# Point mutations in a minibinder against thymidylate kinase

The target is thymidylate kinase from Sulfurovum sp.: MYILFEGIDTCGKSTQMELLTQKHPGIITTHEPGGTAFGQQAREILLSDSLRSKRAELLLFLADRAEHYEEVVEPNHDKIVVSDRGFVSGIGYALANGDFDFDELVALNRFALKDHFPDRIILFMTDMETLKQRISEKELDGIELRGLEYLLRVQEHMKESILKLGIPHLFIDATDSIENIHQSILTYLKV

The starting minibinder has 83 residues: MLIKKFNLEGLNFELYKKETDDPNKFIGILKVKFRGKDFEIEVILEKIGDKEYDFFMVPEDPAYIIADFLKDEYYKIAKESLK

Co-folded model of the target and the binder:
Amino acid sequence: MYILFEGIDTCGKSTQMELLTQKHPGIITTHEPGGTAFGQQAREILLSDSLRSKRAELLLFLADRAEHYEEVVEPNHDKIVVSDRGFVSGIGYALANGDFDFDELVALNRFALKDHFPDRIILFMTDMETLKQRISEKELDGIELRGLEYLLRVQEHMKESILKLGIPHLFIDATDSIENIHQSILTYLKV
Amino acid sequence: MLIKKFNLEGLNFELYKKETDDPNKFIGILKVKFRGKDFEIEVILEKIGDKEYDFFMVPEDPAYIIADFLKDEYYKIAKESLK
């Protein structure tokens, strides 16, 4: 079973992945990008100043995804594999950052994944009110507001992509308690 | 106020601390030149329990790559700055 943990707020995802593995040590955890030896090299290039093309950036993320699928996901098809990010992050950020077409992004990811999209997607969701409260500022400056609007735009693209593709999913309210979220995930995954 | 200069993955960072009245919260600005442009990434760390922290960054494109990939390194530095 190939499962994604997705969301703009990675702090909640890491906690929940840890709780899940403590409960079920047989679950394989992984991440994108950089979940393979090749993926680590791709990650280094993504961090470099030499990479300037949005299209090259997208293709490099897809190369990482393709290697990760074949090295980590496909060989463990008889187990539960939980990935911290996957194609939903890929599409969500791409749509927020550039002039990419949704159907083209889906086709590229279908190719990278050998037609094997995730079986389940758990999307951690938040809202502007919650994000403002985490900063604890009375009034946001222009940089802060622009950053929060960007993050929520990415989240909306992630959500819309999951719905358009009809992939089985759970939307998590990231403001809920750690224990409630953990139980919701256990119930949803039937583990 | 500049509190630390450091290099990660060949990128040169400057971390500035912003004033806050909350002793359990660190608010900072991470400055970096990436792909020929200057970026400022807001960093928030809050102690919410004995060994529990809420860590949050506010990046923009393309600096989201830096924020996401190097999050653990920034978390460690911000945590040390709460001392």

The site on the target includes a nonpolar patch around P33, L46, L47 and F61, a second around L131, I135, L148 and L151, and charged residues such as R43, E57, R85 and R134. All structures, and all verdicts on whether a mutation helps binding, come from computation rather than experiment. Each design is compared with the template, the best sequence so far. Mutations are always in the binder.

## 1. I66N

I66, in the binder's first helix, only grazes target L47. With asparagine there, the design ranks far lower and has no reliable pose. So slight a contact hardly explains this; the isoleucine may support the binder's own fold.

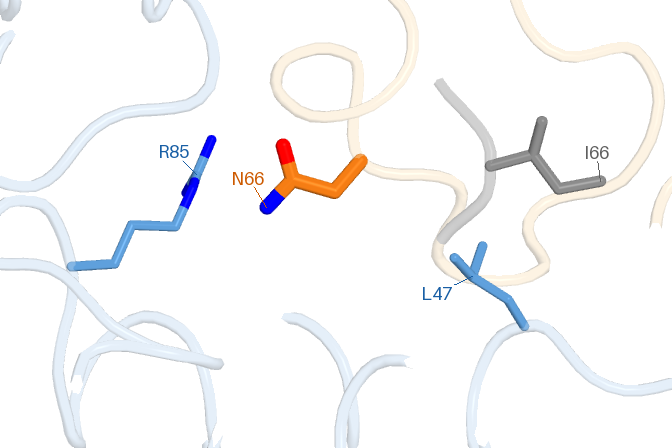
I66N overlaid on the template's pose near target L47 and R85, with the old side chain gray, the new one orange and target residues blue. Throughout, dashed lines are the polar contacts of just the one model drawn; some don't hold up in repeat predictions, and the text doesn't count them.

## 2. F69A

F69, in the same helix, rests against target P33, R43, L46, L47 and F61, and its backbone hydrogen-bonds to R43. Alanine is predicted to diminish binding sharply. It keeps the hydrogen bond but packs only on L47, and is probably too small to cover this patch.

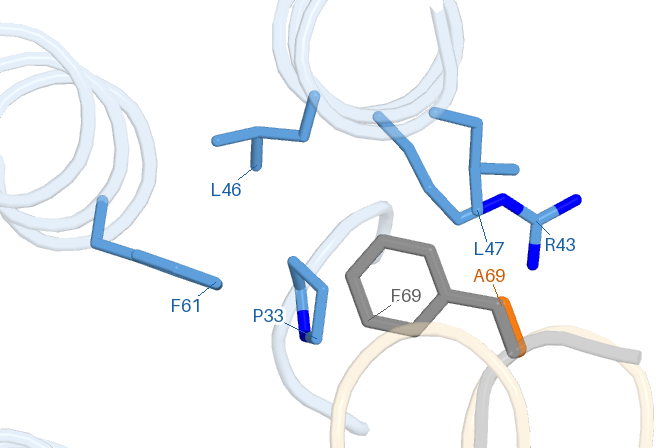
F69A with target P33, R43, L46, L47 and F61.

## 3. D68P

The helical residue D68 forms a salt bridge with target R85. The proline design is far inferior by the score. P68 makes no lasting target contact, and binder F69 loses target F61. Proline removes the charge and likely distorts the helix too.

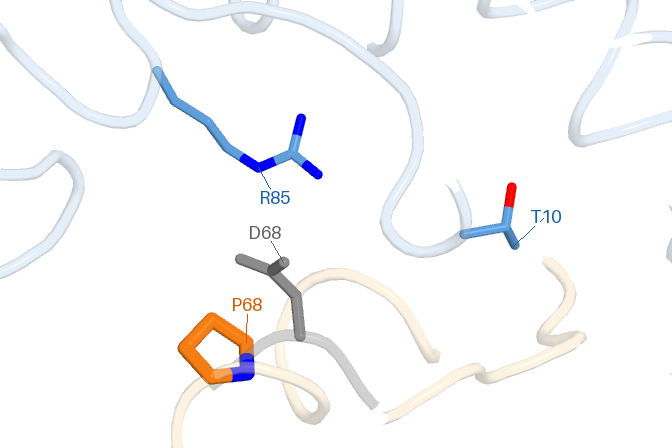
D68P with target T10 and R85.

## 4. F56N

F56, on the binder's fifth strand, lies against target L131, R134, L148 and L151. Asparagine ranks far worse, and the complex cannot be modelled with confidence. A small amide is presumably a poor partner for this largely hydrophobic surface.

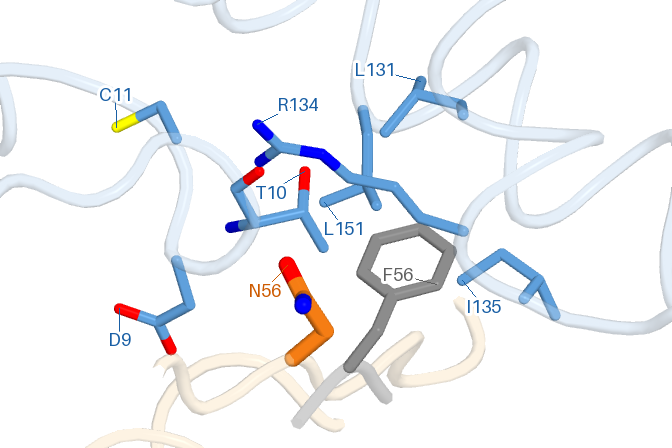
F56N with target residues including L131, R134, I135 and L151.

## 5. R35V

From a binder loop, R35 hydrogen-bonds to the backbone of target L46 and L51, packs on L51 and R52, and forms a salt bridge with E57. Its own backbone bonds to target D49. Valine ranks far lower, leaving the pose uncertain. It lacks the reach, charge and hydrogen-bond donors that this network seems to need.

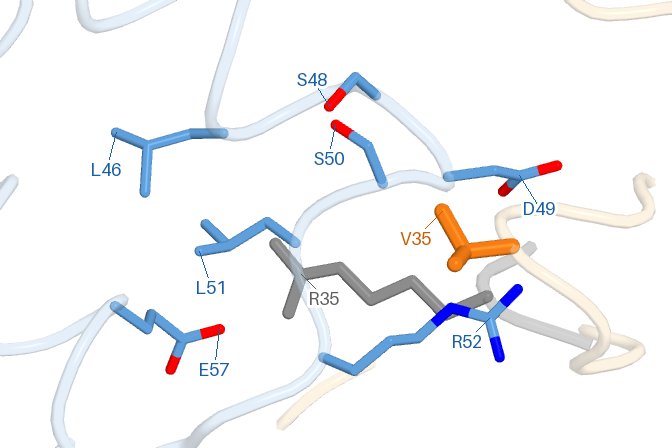
R35V overlaid on the template's pose near target L46, D49, L51, R52 and E57.

## 6. R35S

Serine, small and polar, now replaces the arginine that links target L46, L51 and E57. Predicted binding falls steeply, again without a dependable pose. Polarity alone appears insufficient, as a short hydroxyl cannot span these partners.

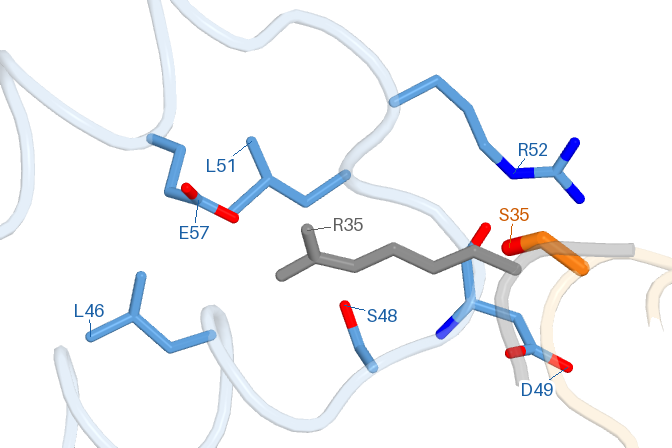
R35S overlaid on the template's pose near target L46, D49, L51, R52 and E57.

## 7. D61E

Binder loop residue D61 forms a salt bridge with target K54, hydrogen-bonds to N97 and packs on N97 and Y150, with the like-charged E57 nearby. Glutamate ranks about level with the template and is not kept. It retains only the packing; relief from E57 repulsion may offset the lost polar contacts.

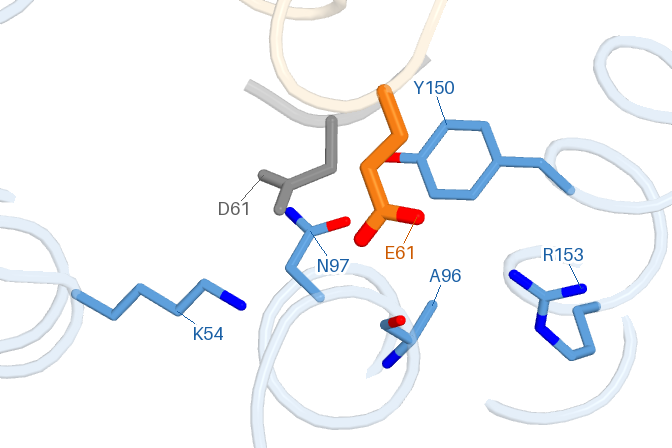
D61E with target K54, A96, N97, Y150 and R153.

## 8. F69L

Leucine replaces the phenylalanine that covers target P33, R43, L46, L47 and F61. This design ranks higher and becomes the template. L69 keeps P33, R43, L47 and the backbone hydrogen bond. Meanwhile binder E9 gains a salt bridge with target R43, and binder I66 packs on L47. Leucine may be large enough to cover the patch, unlike alanine, while letting its neighbors settle closer.

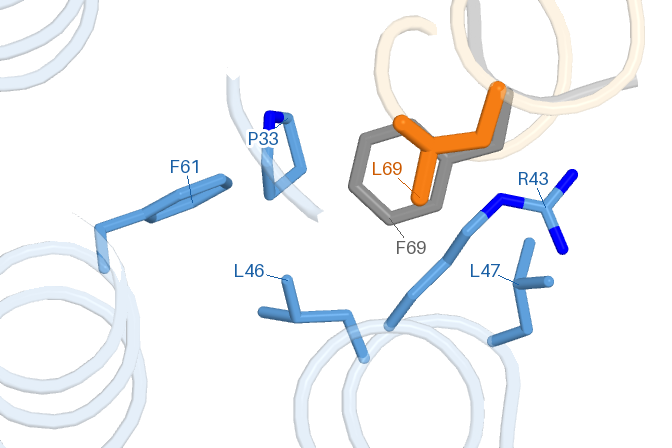
F69L with target P33, R43, L46, L47 and F61.

## 9. D61E

D61E is now made alongside L69, with the aspartate still contacting target K54, N97 and Y150. This time it ranks worse. Glutamate holds the K54 salt bridge and the packing but loses the N97 hydrogen bond. That bond was also lost in design 7, so it does not by itself explain the different outcome.

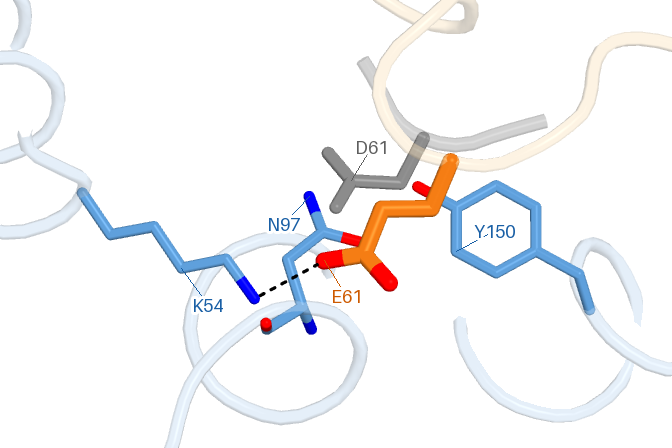
D61E with target K54, N97 and Y150.

## 10. I48V

I48, on the binder's fourth strand, touches target I178. Shortening it to valine leaves the rank essentially unchanged, and the template stays. V48 has no persistent target contact, suggesting that I178 contributes little.

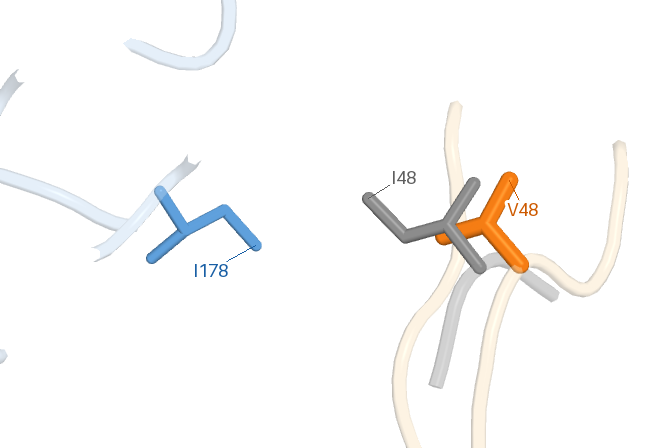
I48V with target I178.

## 11. F55H

F55, on the fifth strand, packs against target C11. Histidine is far inferior by the score. H55 merely brushes target R134, while binder F56 loses its packing on R134, D61 its hydrogen bond to N97, and I66 its packing on L47. Such scattered losses suggest that the more polar ring unsettles the binder's fold or seating.

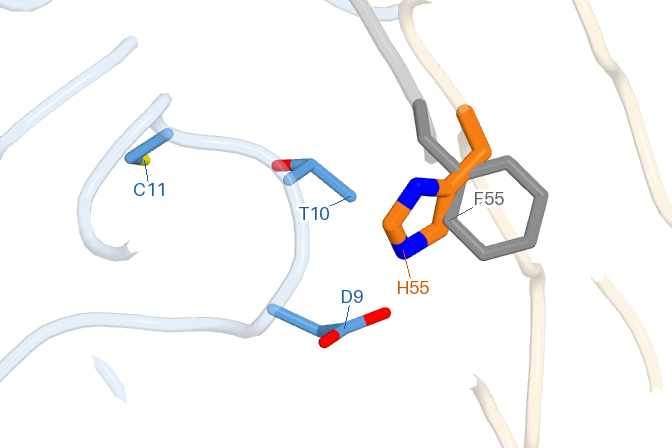
F55H with target D9, T10 and C11.

## 12. Y64H

Y64, in the binder's first helix, leans on target Y93. Histidine is predicted to diminish binding greatly. It still meets Y93 and adds a hydrogen bond to N97, but binder E9 loses target R43 and binder D61 loses Y150. The larger tyrosine ring may position this region better.

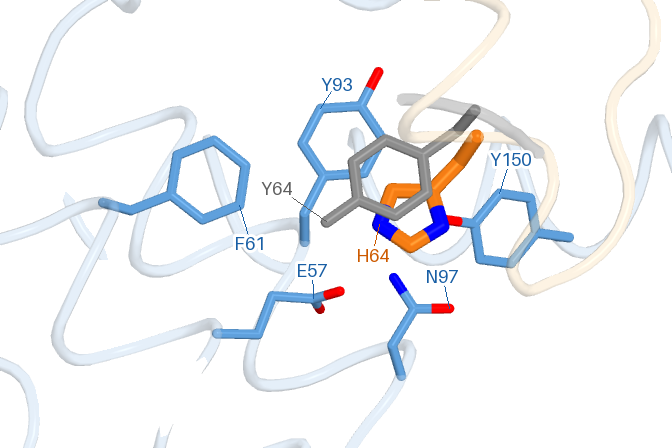
Y64H with target E57, F61, Y93, N97 and Y150.

## 13. L70F

The helical L70 sits against target L47. Phenylalanine here ranks far lower. F70 holds no stable target contact, binder I65 loses L46 and E57, and binder I66 loses L47. The bulky ring probably shifts the helix, and new contacts elsewhere do not compensate.

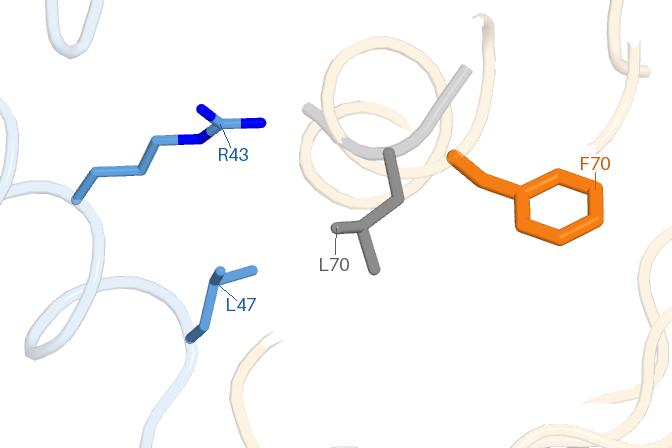
L70F with target R43 and L47.

## 14. R35V

Valine is tested again, now with L69 present, in place of the arginine that engages target L46, D49, L51 and E57. The design ranks far worse and gives no trustworthy pose. The gain from L69 apparently cannot make up for the arginine's network.

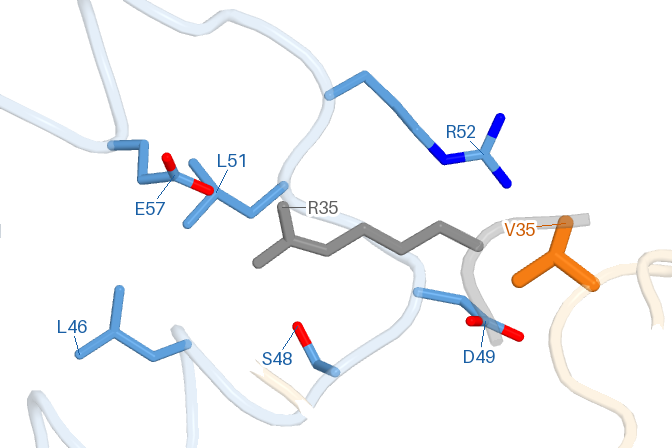
R35V overlaid on the template's pose near target L46, D49, L51, R52 and E57.

## 15. E42K

E42, on the binder's fourth strand, packs against target E144 despite their like charges. Reversing the charge has no appreciable effect on the score, and the mutation is not carried forward. K42 does form a salt bridge with E144, but the pair may be too exposed to water to add much.

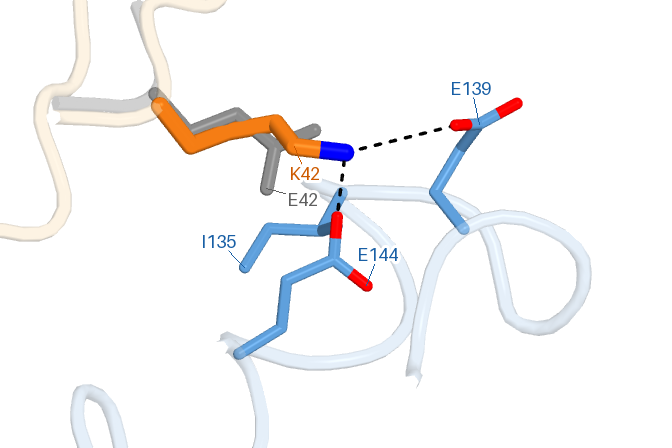
E42K with target I135, E139 and E144.

## 16. Y74I

Y74, farther along the first helix, has no consistent contact with the target. Isoleucine is predicted to boost binding, and this design becomes the template. I74 makes no regular contact either. However, binder Y64 gains a hydrogen bond to target E57, L69 packs on L46 and E73 forms a salt bridge with R43, while I66 loses L47. The effect is probably indirect, through how the helix sits.

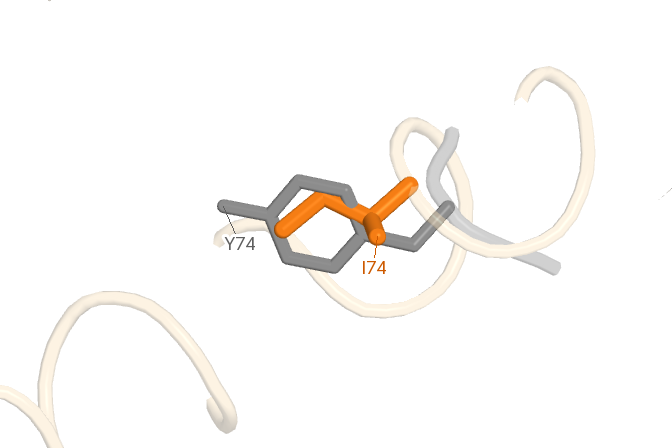
Y74I, with no target residue near enough to be drawn.

## 17. L69K

L69 now packs on target P33, R43, L46 and L47. The lysine design is far inferior by the score. K69 keeps P33, L47 and the backbone hydrogen bond, but no longer packs on R43 or L46. A positive charge likely suits neither the nonpolar patch nor the adjacent arginine.

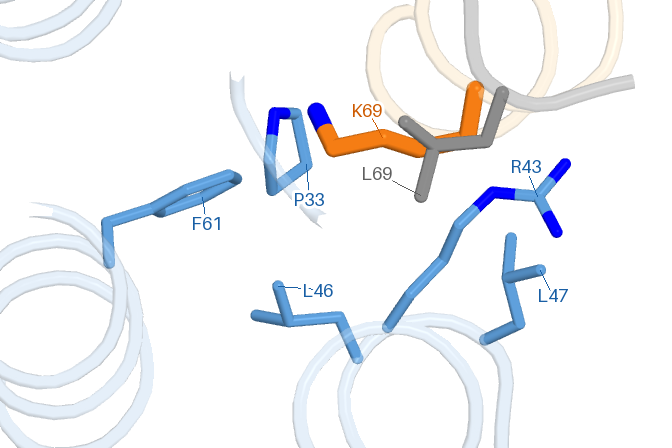
L69K with target P33, R43, L46, L47 and F61.

## The best design and the target's preferences

Design 16, carrying F69L and Y74I, is the best overall. It ranks far higher than the start, and its interface is predicted with confidence.

Its sequence is: MLIKKFNLEGLNFELYKKETDDPNKFIGILKVKFRGKDFEIEVILEKIGDKEYDFFMVPEDPAYIIADLLKDEIYKIAKESLK

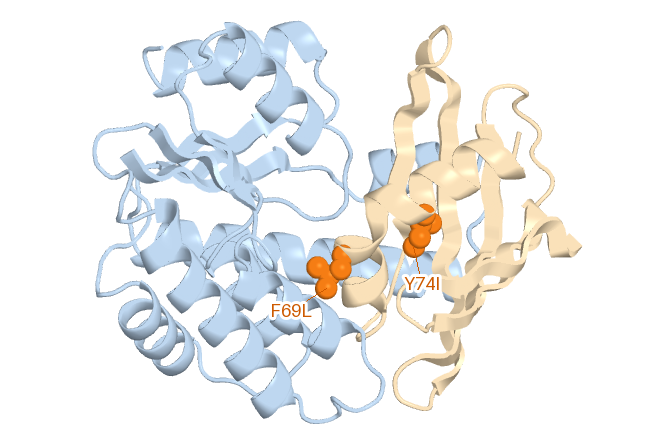
The final complex, with the target pale blue, the binder pale orange and the side chains that differ from the start as orange spheres.

The predictions favor a binder that covers both nonpolar patches and anchors them with polar contacts. At binder position 69, facing target P33, L46 and L47, leucine is preferred to phenylalanine, while alanine and lysine fare poorly. Position 56 favors phenylalanine over asparagine against target L131, R134 and I135. Position 35 favors arginine, long and charged enough to reach both the target backbone and E57. Binder D68 pairs with target R85, and binder Y64 meets Y93 and E57.

Supporting positions also count: the predictions favor keeping binder F55, I66 and L70, and placing isoleucine at 74. Binder positions 42 and 48 tolerate the changes tried, while glutamate at 61 offers no advantage over aspartate. The changes to avoid are short side chains at 35, proline at 68, extra bulk at 70, histidine at 64, and polar or charged replacements for the hydrophobic residues at 55, 56, 66 and 69.